Mutating a minibinder against a bacterial carbohydrate-binding protein

The target is a bacterial carbohydrate-binding protein: MRKTIIAPSAPTHDQPDVQWLNVPDIAHIAITSEAPDYPIENVFALTATSGWRAATSGPQILNLTFDQPQDLKCIWLKFIETEHQRTQEFLLSYSKDQGQIFHELVRQQWNFNPQNATQEIENIQVDLTAVTTLQLVITPDMSNSPLTASLCEWRMA

The starting minibinder is: QRRFTAEEYDEILAILFKRIEELRELLQALERQGLGDSEEYKIARELYKAVMEEYFETAQELQNQ

Co-folded model of the target and the binder:
């Protein structure tokens, strides 16, 4: 079916036209915790899900190790918080040596507010070769509340 | 079955996470100084790996309670 979309030039607000890697087929992940209804596999789905949530409070570490080194041009992160005011931080890093050393890509904080700030989307453009490992460190609330970390989508190409 | 209370696990995890952050900063500083092949760097990397493994193990113990 041929489709033409005639719209204002604002494609950067939509999901990019990118062929995302099928991460579950090419990588494994180590995580510090997950809540039973919010398993980590949800973040790699290419459809809407309820995402991942930690089962414990405090910072969480997600280590994604590729079966073979990958070249990466784009990393997509989506976070959703609709119930609590909080400041969540993520630190995204990469390794070329199986996690022996990590190099920081992005460290960012987001102030969630149920009334008007419920979603954070990061479309991170990179130019990485031979990446063996991606690491996310997610601090659930910089104010040290008992809230748990969450992540809705984690995609890469 | 449980080795620690939930509060004790939280304290242990906070200590280990702070050490992870300190070691990450040390490794980055040593790399910027051109000391990535030094004995100091090798020792710091081994310690970072050990503390990271302990962090994951401790977090999984807490979750499995």

All structures and changes in binding described here are computed predictions, not laboratory measurements.

The first candidate, with binder mutations Ala59→Asp, Leu62→Gln and Gln63→Ser, is worth a look because it severely impairs predicted binding. At the end of helix 2, Ala59 originally rests on target Thr32 and Leu62 on target Thr56, while Gln63 lies against the target's Ser33 and Ala55 and hydrogen-bonds to its Glu34 backbone. The mutant cannot be placed reliably. Crowding a charge against Thr32 may be costly, but the three effects are not separable.

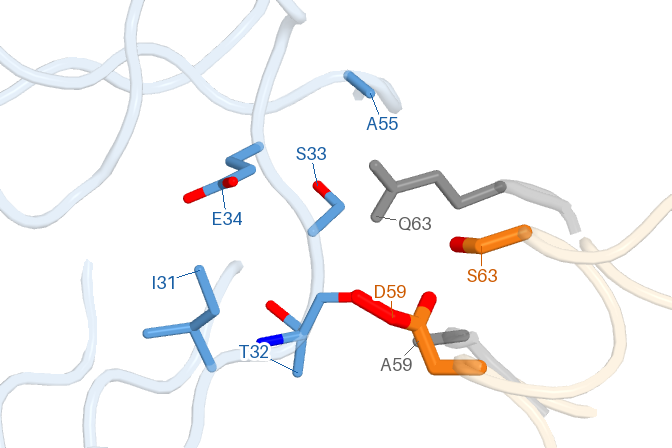
Gln63→Ser and Ala59→Asp near target Thr32, Ser33, Glu34 and Ala55, with old side chains gray, new ones orange and target residues blue. These views use one predicted model apiece and draw its polar contacts as dashes; some don't hold up in repeat predictions, and the text doesn't count them.

In comparison to the incumbent, still the starting design, the binder carrying Arg24→Phe and Glu31→Met shows a large gain in predicted affinity. Both sit in helix 1. Arg24 hydrogen-bonds to target Gln135, whereas Phe24 lies on the target's strand residues Leu91, Ser93 and Glu104. Glu31 only grazes target Ile101 and His103, whereas Met31 settles onto Ile101. Binder Gln28 gains a hydrogen bond to the target's Phe102 backbone, and binder Glu25 a salt bridge to target Arg107, though it also nears the like-charged Glu104. Burying more nonpolar surface plausibly explains the gain, and both mutations are carried forward.

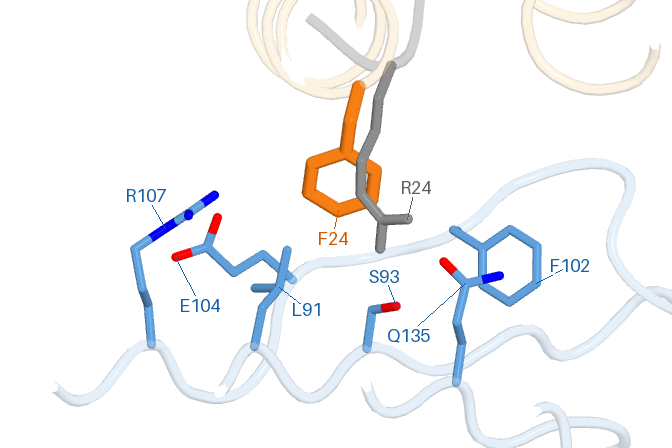
Arg24→Phe among target Leu91, Ser93, Glu104 and Gln135.

Arg45→Ala and Met52→Thr in the binder leave modelled binding about as it is. These helix 2 residues lean on target Gln100 and Ile61 respectively, and their shorter replacements hardly reach those partners. Binder Tyr48 gains contact with target Phe102, which may compensate. The incumbent stays.

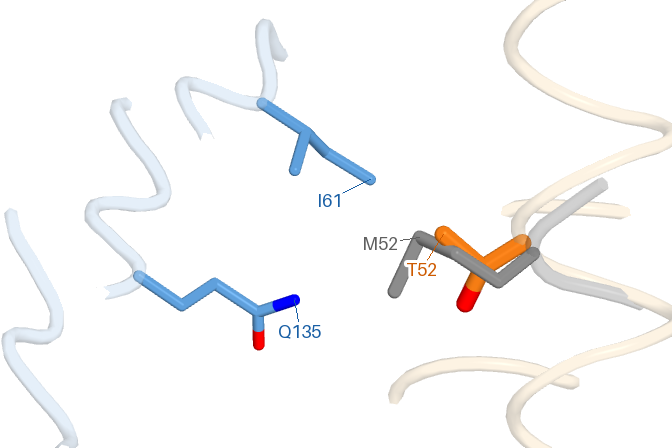
Met52→Thr beside target Ile61 and Gln135.

The combination of Phe17→Tyr, Phe24→Leu and Met31→Glu appears highly detrimental to predicted binding. In the incumbent's helix 1, Phe17 covers target Pro59 and Val137, Phe24 the patch around target Leu91, and Met31 target Ile101. No dependable binding mode emerges for the candidate. Adding a hydroxyl, removing a ring and restoring a charge could each spoil one of these largely nonpolar contacts.

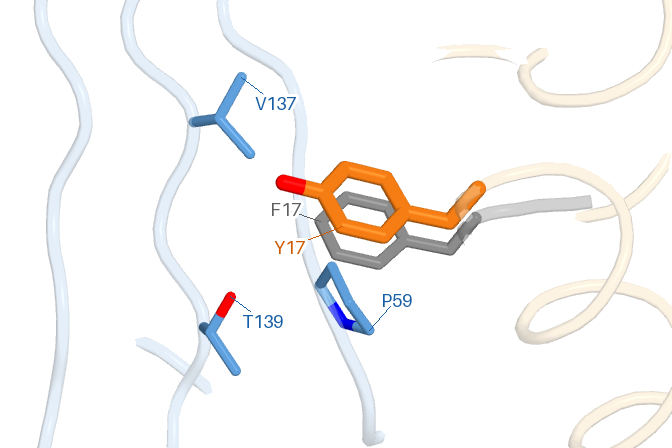
Phe17→Tyr beside target Pro59, Val137 and Thr139.

Phe56→Ile with Ala59→Gly, compared with the incumbent, is predicted to reduce affinity sharply. From helix 2, Phe56 spans target Ala30, Ile31, Thr32 and Ile61, but isoleucine here keeps only Ile61. Glycine lacks the methyl that Ala59 sets on target Thr32 and merely brushes the surface. Thinning neighbouring contacts together, with a residue that also favors helices less, may loosen this end of the binder.

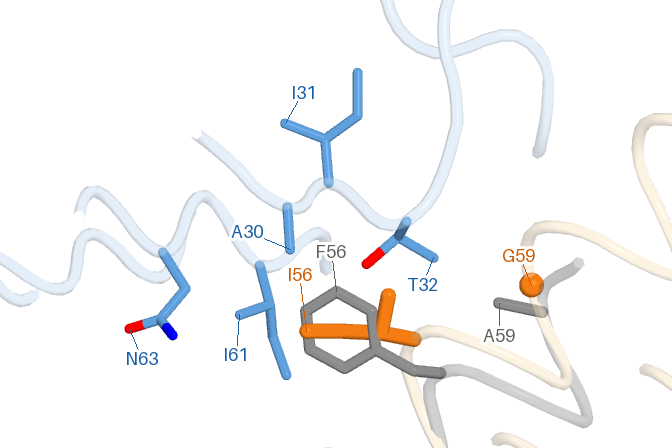
Phe56→Ile and Ala59→Gly facing target Ala30, Ile31, Thr32 and Ile61.

Swap in Arg45→Ala and Phe56→Ile, and the candidate is expected to bind much like the incumbent. Ala45 again all but lets go of target Gln100, while Ile56 now reaches both Thr32 and Ile61 on the target. Binder Tyr41 gains a hydrogen bond to the backbone of target Phe102, and binder Tyr48 leans on that same residue. The ring at position 56 seems dispensable in this setting, but neither mutation is kept.

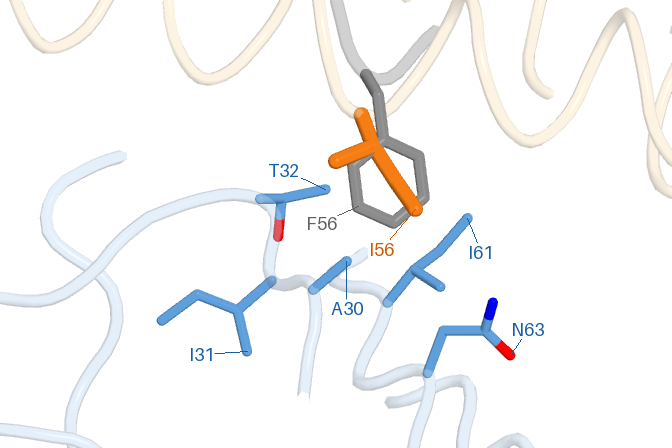
Phe56→Ile with target Ala30, Ile31, Thr32 and Ile61.

The set Tyr41→Phe, Tyr48→Ile and Tyr55→Phe deserves a look because it greatly impairs computed binding. Along the incumbent's helix 2, Tyr41 contacts target Ile101, Tyr48 hydrogen-bonds to target Gln135, and Tyr55 lies on the target's Thr32 and Ile61 while hydrogen-bonding to its Pro59 backbone. The candidate has no convincing placement. Its new side chains cannot make either hydrogen bond, a plausible cause, although the lost ring at 48 could matter too.

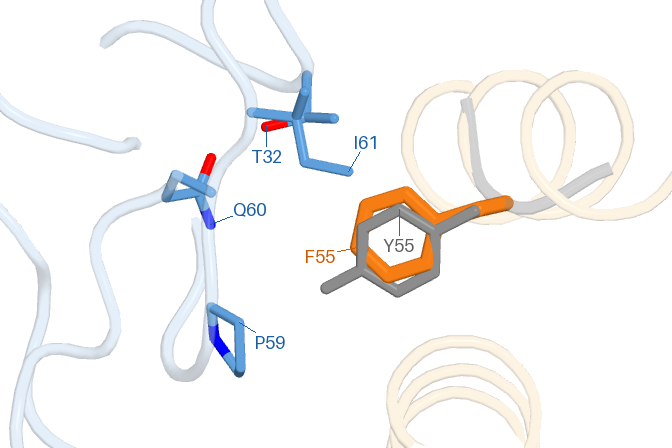
Tyr55→Phe, overlaid on the incumbent's pose, near target Thr32, Pro59 and Ile61.

Relative to the incumbent, the binder carrying Glu46→Asp, Tyr55→Pro and Phe56→Asn shows a large loss of predicted affinity. Glu46 only skims target Gln100, but the two aromatics cover the target's Thr32 and Ile61. Proline probably distorts helix 2, and asparagine puts a polar amide over a mostly nonpolar patch. The resulting complex is too uncertain to read new contacts from.

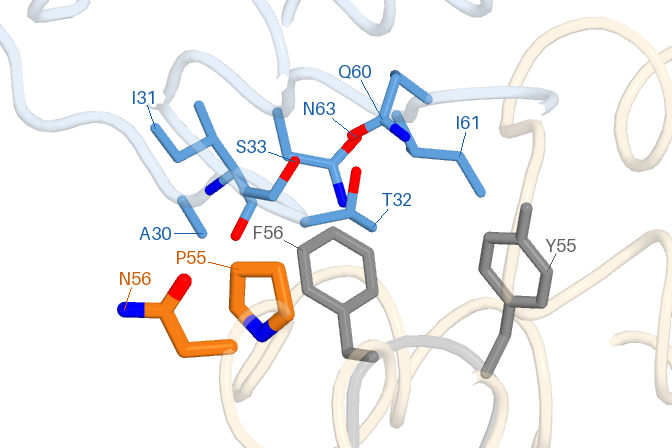
Phe56→Asn and Tyr55→Pro, overlaid on the incumbent's pose, near target Ala30, Thr32 and Ile61.

Tyr41→Trp and Ala59→Asp in the binder weaken modelled binding drastically. The original residues, toward opposite ends of helix 2, touch target Ile101 and Thr32 respectively, and the mutant finds no well-defined position. This is another heavy loss involving Asp59, which suggests that a carboxylate fits poorly against Thr32. It never appears alone, however, and the bulk of tryptophan may contribute.

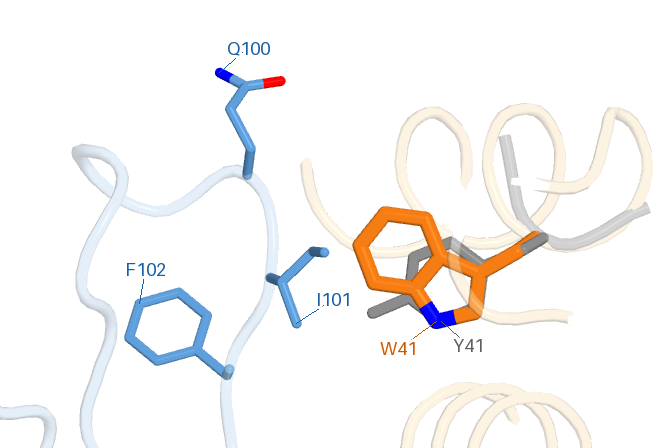
Tyr41→Trp, overlaid on the incumbent's pose, beside target Gln100, Ile101 and Phe102.

The combination of Gly36→Glu, Tyr41→Leu and Arg45→Ala appears beneficial to predicted binding. Position 36, in the loop between the binder's helices, has no persistent target contact before or after. Leu41 keeps the tyrosine's contact with target Ile101, while Ala45 largely withdraws from target Gln100. Binder Met31 now reaches target His103, and binder Tyr48 meets target Phe102. Smaller side chains may let this target loop nestle closer, though no single mutation can take the credit. All three pass into the new incumbent.

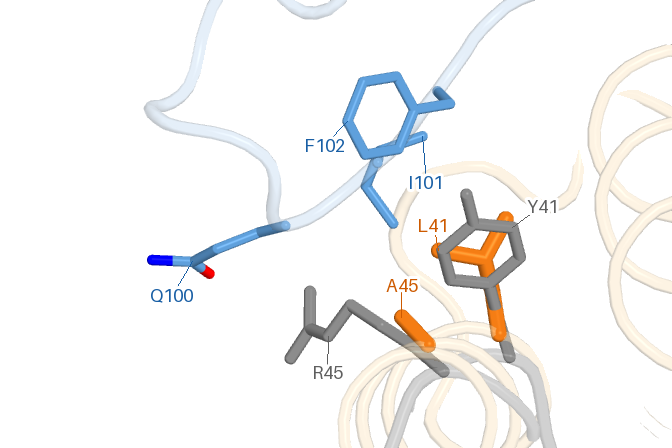
Tyr41→Leu and Arg45→Ala beside target Gln100, Ile101 and Phe102.

Phe56→Ile, Thr58→Asn and Ala59→Gly, compared with this incumbent, are predicted to preserve affinity. Ile56 holds target Ala30, Ile31 and Ile61 but not Thr32, which Gly59 scarcely reaches, and binder position 58 stays off the interface. Binder Gln60 gains a backbone-to-backbone hydrogen bond with target Thr32 and binder Tyr55 presses on target Pro59, while binder Glu25 parts from target Arg107 and Glu104. The same mutations at 56 and 59 were costly earlier, so their effect seems to depend on the surrounding sequence. None is kept.

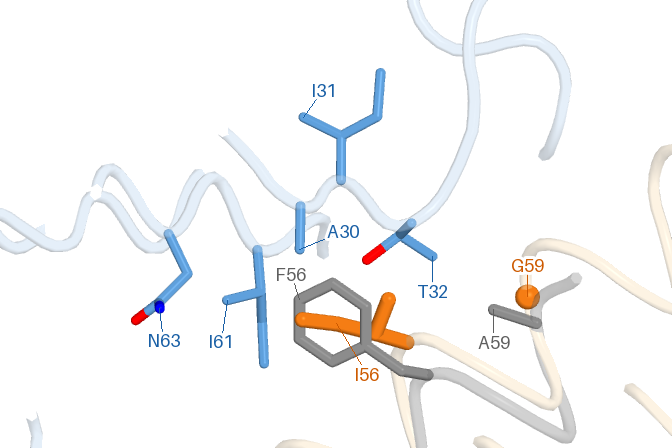
Phe56→Ile and Ala59→Gly near target Ala30, Ile31, Thr32 and Ile61.

Swap in Glu40→Ala, Met52→Thr and Phe56→Ile, and the candidate ends up a far weaker binder in the prediction. In the incumbent, Met52 and Phe56 both bear on target Ile61, while Glu40, early in helix 2, has no lasting target contact. Shrinking both residues over Ile61 is a tempting explanation, but there is no trustworthy model of the new complex to support it.

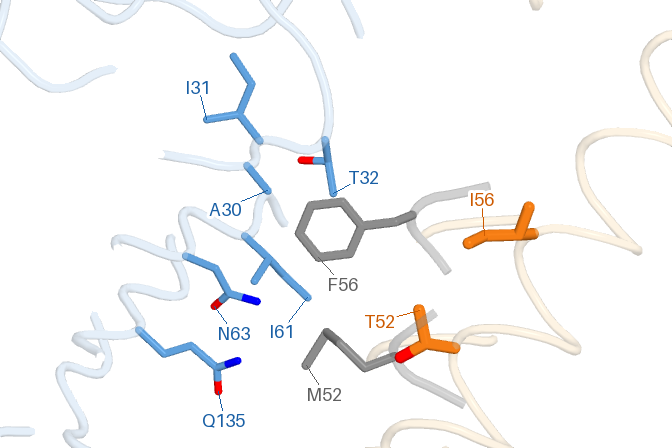
Phe56→Ile and Met52→Thr, overlaid on the incumbent's pose, near target Thr32, Ile61 and Gln135.

The pair Met52→Thr and Phe56→Ile is worth a look because it hardly moves predicted binding. Thr52 still meets target Ile61, and Ile56 keeps target Thr32 and Ile61 while giving up Ala30 and Ile31. Binder Gln28 and Tyr55 add packing against target Glu104 and Pro59 respectively. The previous candidate differs only by Glu40→Ala, which implicates that mutation, at least in this combination, for reasons the contacts do not reveal. The incumbent stands.

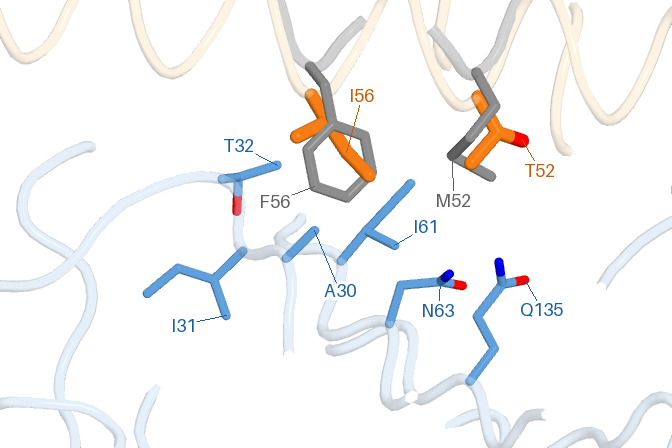
Phe56→Ile and Met52→Thr facing target Thr32, Ile61 and Gln135.

In comparison to the incumbent, the binder carrying Phe56→Trp and Ala59→Arg shows a steep loss of computed affinity. It also docks differently. Both positions leave the patch around target Thr32: Trp56 hydrogen-bonds to target Ser57 and lies against target Asn144, Ser145 and Pro146, while Arg59 hydrogen-bonds to the Asn144 backbone. The original site probably cannot accommodate both larger side chains.

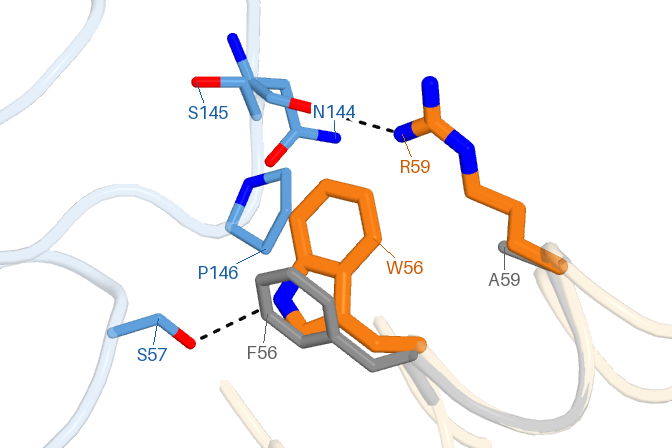
Phe56→Trp and Ala59→Arg near target Ser57, Asn144, Ser145 and Pro146, with the incumbent overlaid on the candidate's pose.

Phe24→His, Leu41→Glu and Tyr48→Lys in the binder greatly weaken predicted binding. The incumbent sets Phe24 on the target's Leu91 patch, Leu41 on target Ile101, and Tyr48 on target Phe102 with a hydrogen bond to target Gln135. The candidate settles into no credible arrangement. Polar and charged groups are costly to strip of water, and these mainly hydrophobic partners likely offer little in return.

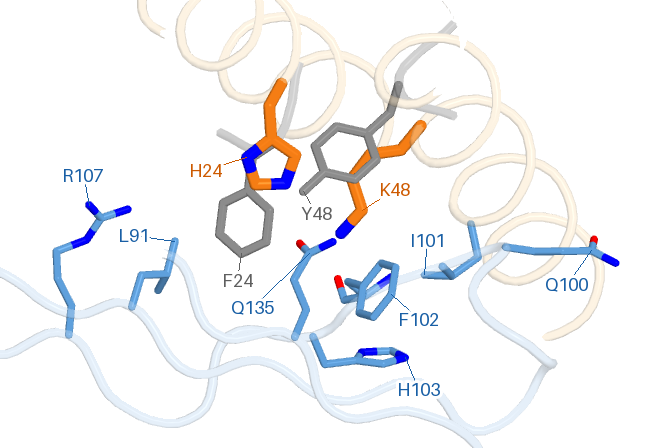
Phe24→His and Tyr48→Lys, overlaid on the incumbent's pose, near target Leu91, Phe102 and Gln135.

Ile15→Val with Phe56→Ile appears inconsequential for modelled binding. Position 15 in helix 1 makes no sustained target contact with either side chain. Ile56 covers less than phenylalanine but retains target Thr32 and Ile61, again suggesting that a branched hydrophobic residue can serve here. The incumbent is unchanged.

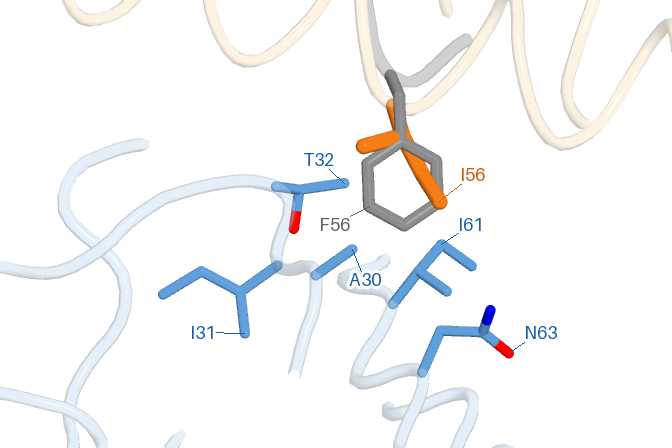
Phe56→Ile beside target Ala30, Ile31, Thr32 and Ile61.

Arg2→Ser, Ile43→Glu and Glu46→Ala, compared with the incumbent, are predicted to leave affinity about the same. Position 2 lies in the binder's N-terminal loop and the others in helix 2. None engages the target consistently before or after, which probably explains why the changes in charge are tolerated. They are not carried forward.

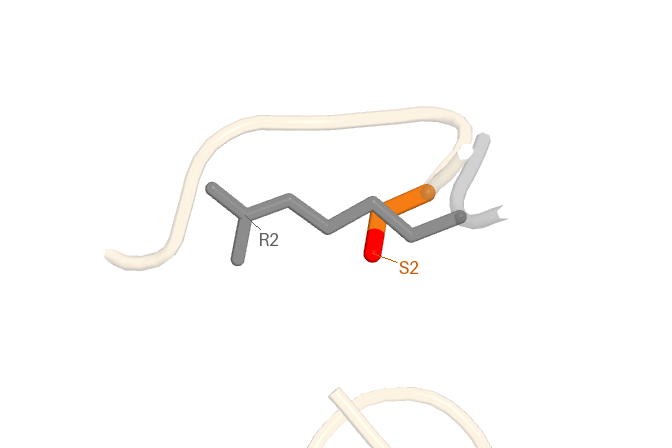
Arg2→Ser, with no target residue close enough to be drawn.

The best design overall carries Arg24→Phe, Glu31→Met, Gly36→Glu, Tyr41→Leu and Arg45→Ala. Its interface is modelled with confidence, and it is predicted to bind far better than the start.

Its sequence is: QRRFTAEEYDEILAILFKRIEELFELLQALMRQGLEDSEELKIAAELYKAVMEEYFETAQELQNQ

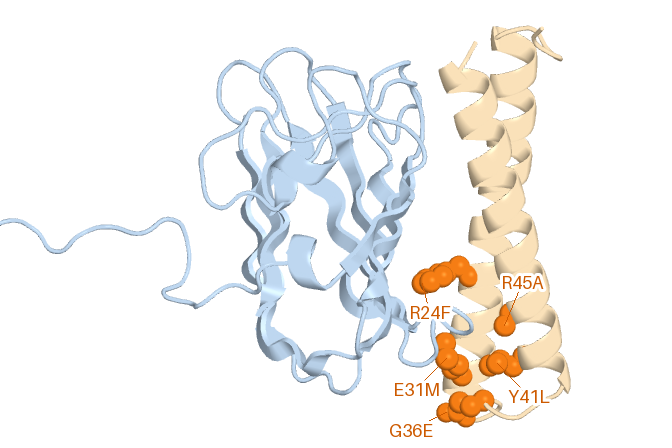
The final complex, with the target pale blue, the binder pale orange and the side chains that differ from the start as orange spheres.

The predictions favor a binder that lays hydrophobic side chains across the target's strands and around its Ile101 loop. On helix 1, that means Phe17 on target Pro59 and Val137, Phe24 on target Leu91, and Met31 on target Ile101 and His103. Binder Gln28 supports them with hydrogen bonds to the target backbone, and binder Glu25 with a salt bridge to target Arg107.

On helix 2, they favor Leu41 against target Ile101, together with a small Ala45 and Glu36 in the preceding loop. Tyrosine suits positions 48 and 55, where it both packs and hydrogen-bonds. Positions 52 and 56 supply nonpolar contact with target Ile61, with threonine and isoleucine respectively tolerated in some sequences, and position 59 seems best kept small against target Thr32.

The changes to avoid, all judged from combined mutations, are polar or charged residues at binder positions 24, 31 and 41, loss of the tyrosines at 48 and 55, proline within helix 2, and added bulk or charge at 56 and 59. Binder Glu40 is also worth keeping, since even a residue with no steady contact can matter to predicted binding.